Nanobody variants against a bacterial GNAT family acetyltransferase

The starting design was a 119-residue nanobody that sat against a bacterial acetyltransferase of the GNAT family using all three CDR loops. All structures and binding effects described here were computed, not measured.

Target sequence: MIRFIQAEVKHAQPISELIQALAKKYVCPTCDESFHETLLGSMTSQSIKDYIQSGYQYHIAIDPESNIIAVIGMRDSNHLYHLFVSDDYQGQGIARKLWEMAKSASLRQTRHTHFTVNSAVNAEHVYKNFGFKRIAGVRTREGMVDVPMRLDLSENV

Starting design: EVQLVESGGGLVQPGRSLTLSCAASGFTFVGLGTGWYRQAPGKQRELVAAILGGRTKYADSVKGRFTISRDNAKNSIYLQMNSLRPEDTALYYCARSWDEFALTEHDYWGQGTQVTVSS

A model of the two together, with the target as the first chain:
Amino acid sequence: MIRFIQAEVKHAQPISELIQALAKKYVCPTCDESFHETLLGSMTSQSIKDYIQSGYQYHIAIDPESNIIAVIGMRDSNHLYHLFVSDDYQGQGIARKLWEMAKSASLRQTRHTHFTVNSAVNAEHVYKNFGFKRIAGVRTREGMVDVPMRLDLSENV
Amino acid sequence: EVQLVESGGGLVQPGRSLTLSCAASGFTFVGLGTGWYRQAPGKQRELVAAILGGRTKYADSVKGRFTISRDNAKNSIYLQMNSLRPEDTALYYCARSWDEFALTEHDYWGQGTQVTVSS
Repeated sequence: MIRFIQAEVKHAQPISELIQALAKKYVCPTCDESFHETLLGSMTSQSIKDYIQSGYQYHIAIDPESNIIAVIGMRDSNHLYHLFVSDDYQGQGIARKLWEMAKSASLRQTRHTHFTVNSAVNAEHVYKNFGFKRIAGVRTREGMVDVPMRLDLSENV
Repeated sequence: EVQLVESGGGLVQPGRSLTLSCAASGFTFVGLGTGWYRQAPGKQRELVAAILGGRTKYADSVKGRFTISRDNAKNSIYLQMNSLRPEDTALYYCARSWDEFALTEHDYWGQGTQVTVSS
């Protein structure tokens, strides 16, 4: 059975290993080689520890063998910073479950009116399915390509 | 409430040093590109120094004289300015990126602190 928990500082190393592996495979090919060190440097074990200690909230999925197989990271309670699911576990609704957990945890702490994400272009569909909408077009900055998106919570009509 | 508060500006003689400080509240600098800009009268705002993780960038005019640093525990960044020249006279702004990977694309600025270098 896959378990879903909030991450602690002790989980930073396995989170870093998962995120770096998936970023090398799926994100690095979409940017200049000169940007790879900056991207992966933001995902080191020390970086993840610093994020958790500064108030970022991470939630993880753990398989029966105690491997971390997916992760979501939230900055400032309302910005979706990281969302990664191991290849072997894709297509099982894990990303949605992590998102629902992170969203609920955020709303228990703070009454936000919106959430944001800077999506990779090939991941935009995932965030659209969560209810996010573009707030600008595809942009390129310093070798990075993404799509800024926003989910508004107060629009029930 | 999100705030950036600069301090440490003043009037100094050429060749002297100043340290500027910028404290953030309402958000964390950790994981964001941050930096210092300056604007002299009648000129456009220009990047002075930026920091993201362990990476730094400096304007050519300040390399070797200015050093940017960050203290995560204090949620603050600093600009050490050595060997000041009259052309360094400007309003200095602390800035942050709206984007976790933009070293130099900053979208939020404080009110600034004045540095005046003159005899």

Residues were numbered sequentially along each chain, without an antibody numbering scheme. In CDR1, Thr28 rested on target Tyr56, Val30 on a target helix, and Leu32 on target Arg75. In CDR2, Arg55 paired with target Glu37. In CDR3, Asp99 and Glu100 formed salt bridges with target Arg141 and Arg75, respectively, while Trp98 lay against target Arg139 and Phe101 against target Phe35, Leu39 and Met144. Each variant was made from, and compared with, the best design so far, termed the parent sequence.

(1) With glycine in place of Val30, alanine in place of Leu52 and proline in place of Glu100, the complex was predicted to form less readily. Val30 had packed against target Asp50, Tyr51 and Ser54, and Glu100 had engaged target Arg75, Tyr81 and Asn118, whereas Leu52 in CDR2 only grazed target Thr38. The variant could not be placed reliably, and the three effects could not be separated.

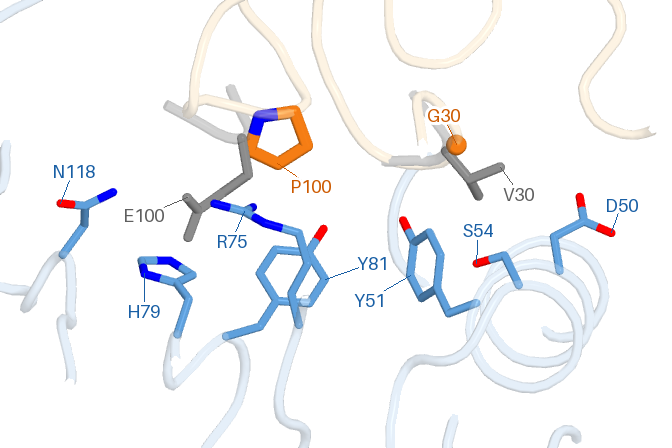
Gly30 and Pro100 overlaid on the parent pose near target Tyr51, Arg75 and Tyr81, with old side chains gray, new ones orange and target residues blue. In every panel, a dashed line is a polar contact in that particular model; the text follows the consensus of the predictions, so the two can differ.

(2) Glycine in place of Val30, made alone, was modelled as destabilizing for binding. No dependable pose emerged, but glycine lacks the branched hydrocarbon that had covered target Asp50, Tyr51 and Ser54. Lost packing and a more flexible CDR1 were both plausible causes.

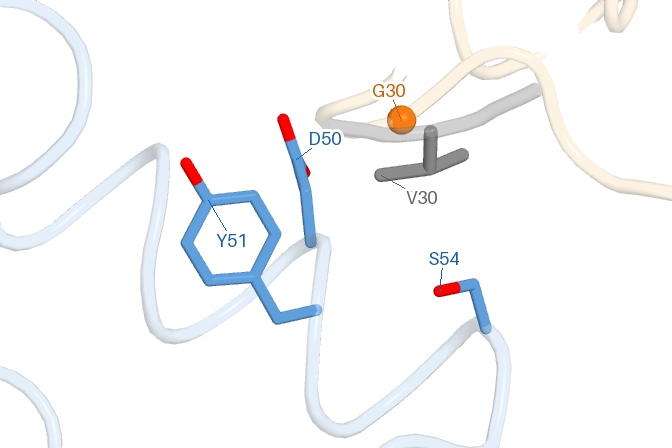
Glycine in place of Val30, beside target Asp50, Tyr51 and Ser54.

(3) Glycine in place of Leu32 brought a decline in predicted affinity from the parent sequence. The leucine had lain against target Arg75, whose long side chain offers nonpolar surface as well as charge. Removing that cover probably mattered, although the new pose was uncertain.

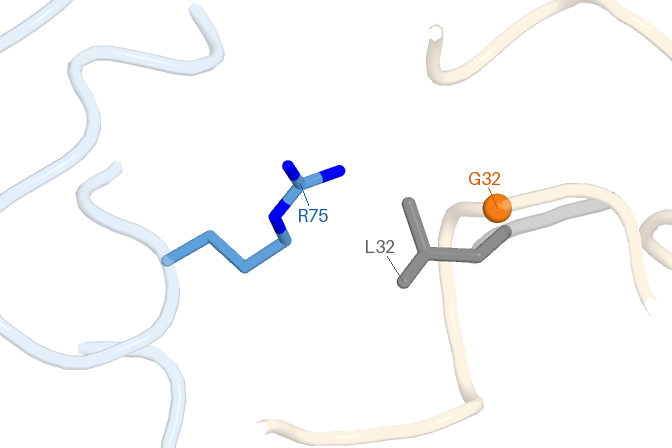
Glycine in place of Leu32, beside target Arg75.

(4) Judged against the parent sequence, the variant with tryptophan in place of Thr28 had a predicted hold that was neither firmer nor looser. Threonine had touched target Tyr56; tryptophan instead lay across target Ser54, Gly55 and Asp76 and made two backbone-mediated hydrogen bonds. Binder Val30 meanwhile lost its packing against target Asp50 and Ser54, so gains and losses may have cancelled. The swap was not kept.

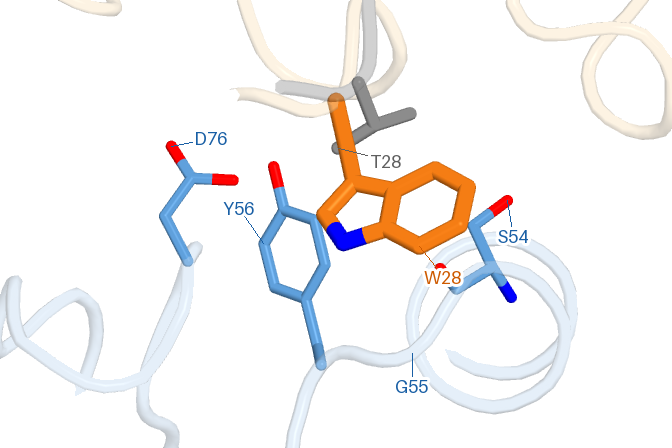
Tryptophan in place of Thr28, with target Ser54, Gly55, Tyr56 and Asp76.

(5) The variant with asparagine in place of Thr104 was set against the parent sequence, and its computed binding was superior. Neither residue at this CDR3 position touched the target consistently. Elsewhere, binder Thr28 reached target Ser54, the Gly31 backbone hydrogen-bonded to target Arg75, and Lys57 paired with target Glu142, suggesting an indirect effect through loop conformation. Asn104 was carried forward.

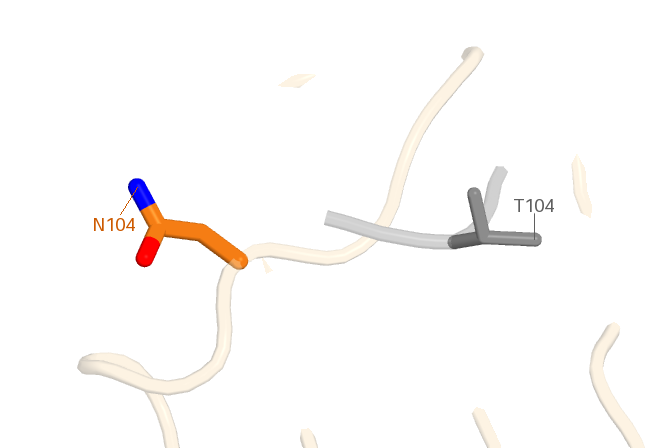
Asparagine in place of Thr104, with the old binder overlaid on the new pose and no target residue close enough to draw.

(6) Leucine in place of Lys57 had no expected effect on affinity. This CDR2 swap removed the salt bridge to target Glu142, and leucine found no lasting partner. The bridge therefore seemed dispensable, as ion pairs can be when water competes for both charges. Lys57 was retained.

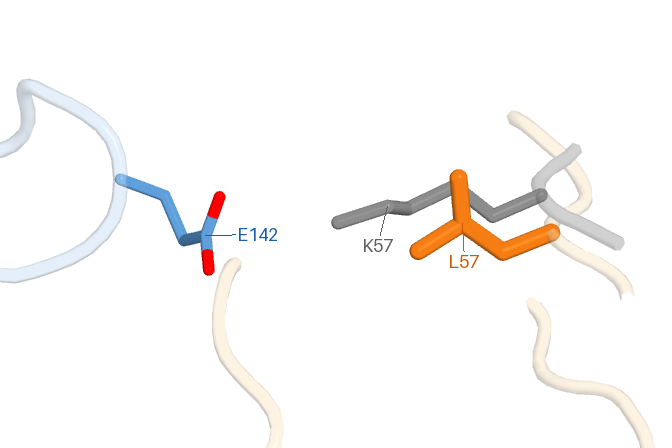
Leucine in place of Lys57, beside target Glu142.

(7) With serine in place of Val30, the complex was predicted to form far less readily. Valine's packing against target Asp50, Tyr51 and Ser54 gave way to an unresolved pose. Serine and glycine both offer less nonpolar surface than valine, which fitted both declines, but the contacts did not explain why this one was larger.

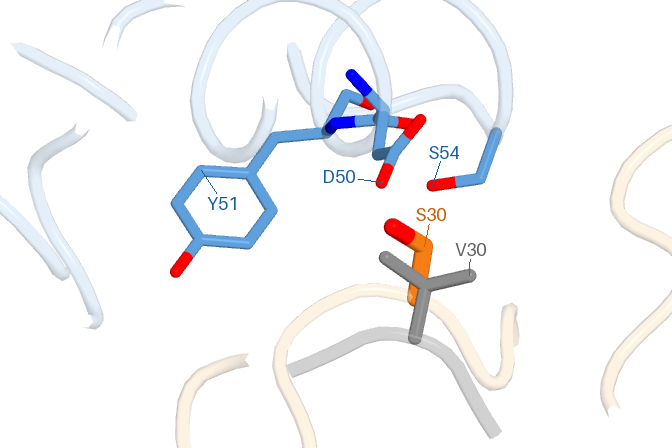
Serine in place of Val30, beside target Asp50, Tyr51 and Ser54.

(8) Leucine in place of Phe29, asparagine in place of Trp98 and aspartate in place of Glu100 were together modelled as stabilizing for binding. Position 29 made no persistent contact before or after, and position 98 went from a backbone hydrogen bond with target Arg75 to a marginal touch. In this parent, Glu100 had hydrogen-bonded to target Tyr51 and Tyr81. Asp100 instead formed a salt bridge with target Arg75, hydrogen-bonded to His79 and Asn118, and packed against Tyr81. The shorter acid may have suited these target strands better, but no variant isolated that swap. All three were carried forward.

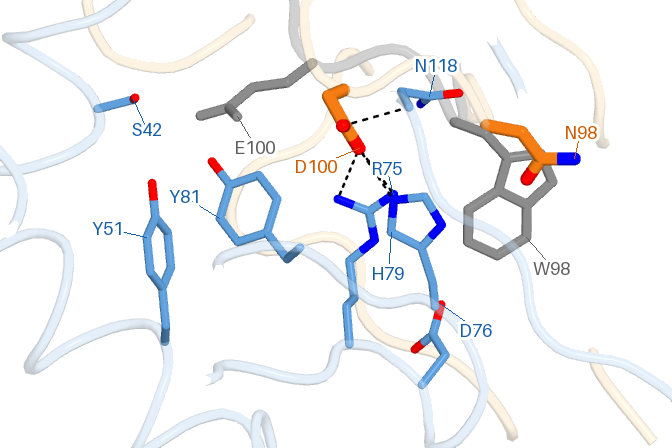
Aspartate in place of Glu100 and asparagine in place of Trp98, with target Arg75, His79, Tyr81 and Asn118.

(9) Glycine in place of each of Val30, Leu32 and Glu105 brought a steep decline in predicted affinity. The first two had still covered the target helix and Arg75, and Glu105 in CDR3 had formed a salt bridge with target Arg141. No trustworthy pose remained. Because both CDR1 swaps had been unfavorable singly, the share due to Glu105 was unknown.

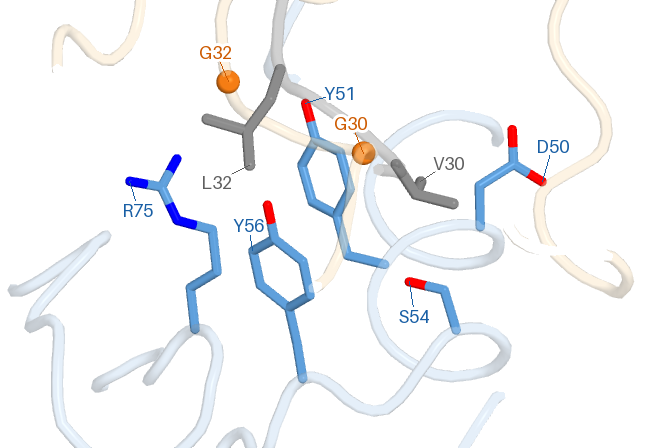
Glycine in place of Val30 and Leu32, with target Asp50, Tyr51, Ser54, Tyr56 and Arg75.

(10) Judged against the parent sequence, the variant with phenylalanine in place of His106 had a far firmer predicted hold. Neither ring at this CDR3 position made sustained target contact, yet the binder shifted. Its Phe27 came to rest on target Tyr56, while Thr28 moved its packing from target Tyr56 and Arg75 to Asp50 and Tyr51 and lost a backbone hydrogen bond to Asp76. The more hydrophobic ring may have reseated the loops by altering packing within the nanobody. Phe106 was carried forward.

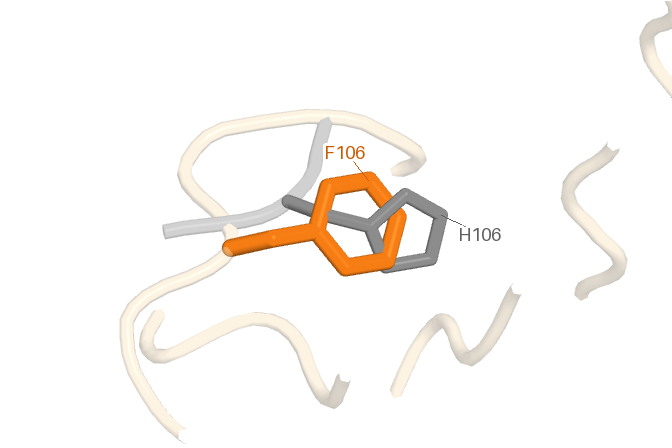
Phenylalanine in place of His106, with no target residue near enough to draw.

(11) The variant with proline in place of Leu103 was set against the parent sequence, and its computed binding was greatly inferior. This CDR3 position had no stable target contact in either form, but the pose moved, taking binder Phe27 off target Tyr56 and Thr28 off target Asp50 and Tyr51. Proline restricts the backbone and may have distorted the loop.

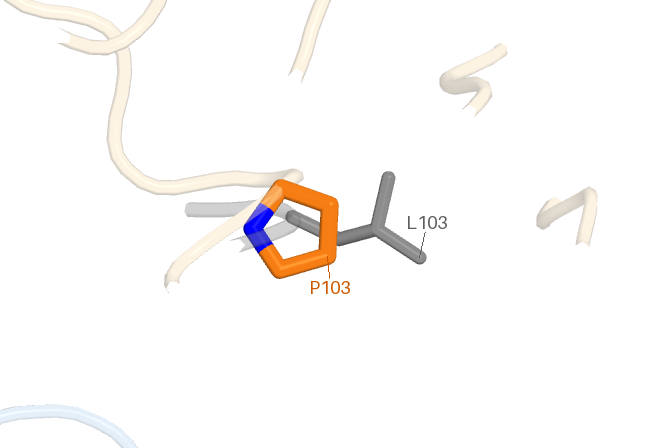
Proline in place of Leu103, with the old binder overlaid on the new pose and no target residue within drawing range.

(12) The expected effect on affinity of proline in place of Asp100 was strongly detrimental. Aspartate had engaged target Arg75, His79, Tyr81 and Asn118, and its backbone had hydrogen-bonded to target Arg141. The variant could not be positioned with confidence. Proline has neither a carboxylate nor a backbone amide hydrogen, so it probably could not sustain this network.

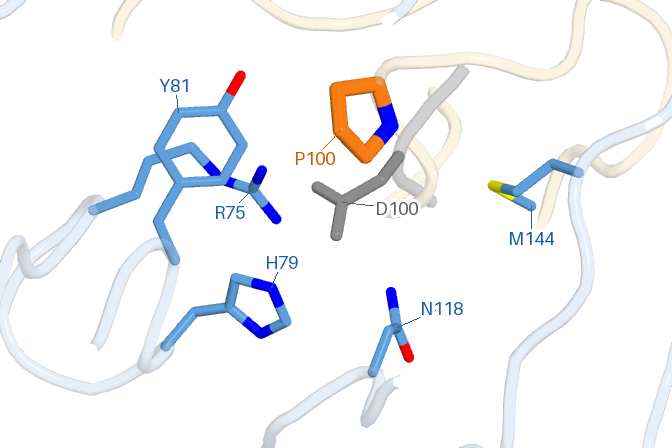
Proline in place of Asp100, with target Arg75, His79, Tyr81, Asn118 and Met144.

(13) Histidine in place of Asn98 brought a decline in predicted affinity from the parent sequence. Both residues made a backbone hydrogen bond to target Arg75, so the contacts did not explain the difference. Asn98 was retained.

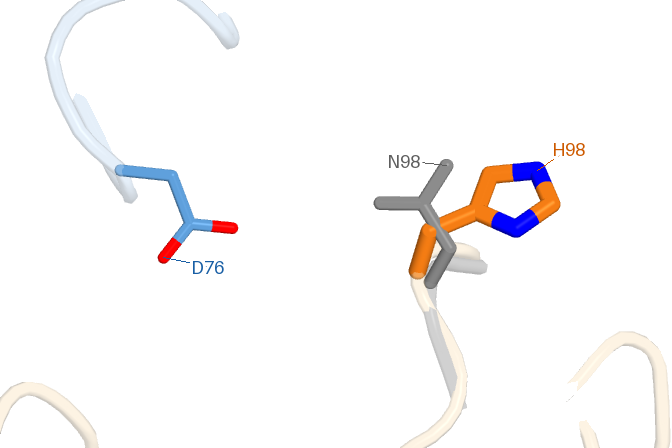
Histidine in place of Asn98, beside target Asp76.

(14) With tyrosine in place of Thr28, tryptophan in place of Gly31 and aspartate in place of Arg96, the complex was modelled as severely destabilized. Thr28 had fitted against target Asp50 and Tyr51, Gly31 had no regular partner, and Arg96 in CDR3 had paired with target Asp76 despite lying near target Arg75. Crowding in CDR1 or repulsion from Asp76 could have contributed, but without a reliable pose the cause remained open.

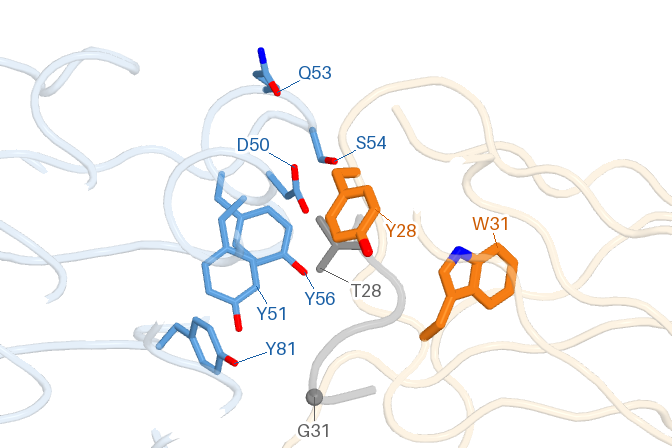
Tyrosine in place of Thr28 and tryptophan in place of Gly31, overlaid on the parent pose near target Asp50, Tyr51, Tyr56 and Tyr81.

(15) Lysine in place of Arg55, with tyrosine in place of both Asp99 and Asp100, gave a far looser predicted hold than the parent sequence. Arg55 had paired with target Glu142, whereas lysine only brushed target Thr38. Tyr99 packed against target Arg139 and Arg141 but lacked aspartate's salt bridges to them, and Tyr100 kept only the contact with target Tyr81. The pose also shifted. Aromatic packing appeared a poor substitute for charge pairing, although the swaps were not tested separately.

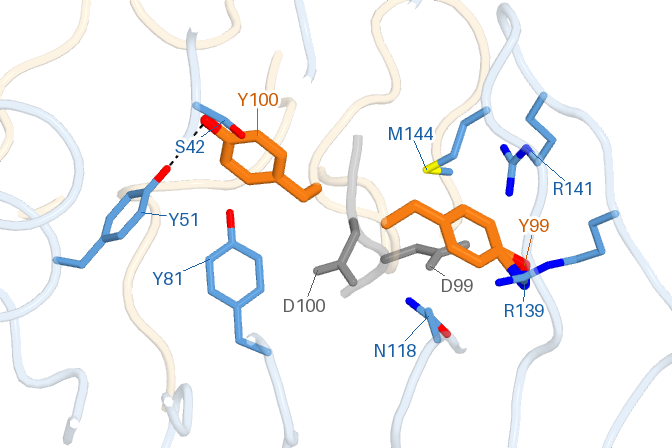
Tyrosine in place of Asp99 and Asp100, with target Tyr81, Asn118, Arg139 and Arg141.

The best design overall was variant 10, which differed from the start by Leu29, Asn98, Asp100, Asn104 and Phe106. Its interface was modelled with confidence, and its predicted binding was far better than that of the starting design.

Final design: EVQLVESGGGLVQPGRSLTLSCAASGFTLVGLGTGWYRQAPGKQRELVAAILGGRTKYADSVKGRFTISRDNAKNSIYLQMNSLRPEDTALYYCARSNDDFALNEFDYWGQGTQVTVSS

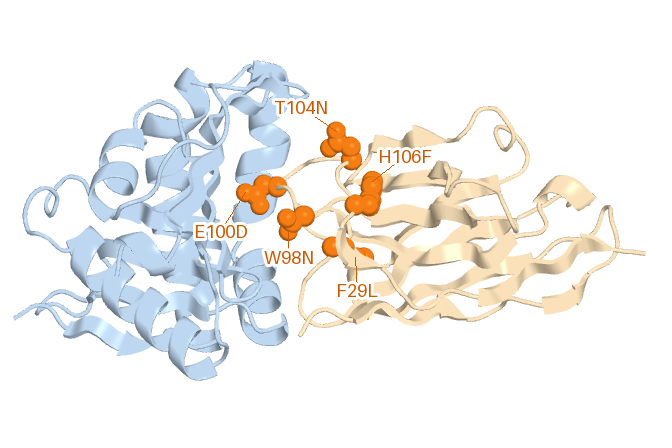
The whole final complex, with the target pale blue, the binder pale orange and side chains that differ from the start as orange spheres.

For this target, the predictions favored short acidic side chains in CDR3: Asp99 facing target Arg139 and Arg141, and Asp100 among target Arg75, His79, Tyr81 and Asn118. They also favored nonpolar packing from CDR1, with Val30 against target Ser42 and Tyr51 and Leu32 against target Arg75. The best pose further placed Phe27 on target Tyr56, Thr28 on the adjoining helix, and Phe101 among target Phe35, Thr38, Ser42 and Met144, while Arg55 and Arg96 paired with target Glu142 and Asp76; of these five binder residues, only Thr28 was varied alone. Outside the direct contacts, Asn104 and especially Phe106 were favored, probably for their influence on loop placement. The predictions argued against glycine or serine at binder position 30, glycine at 32, histidine at 98, proline at 100 or 103 and, less certainly, aromatic replacements for the paired aspartates.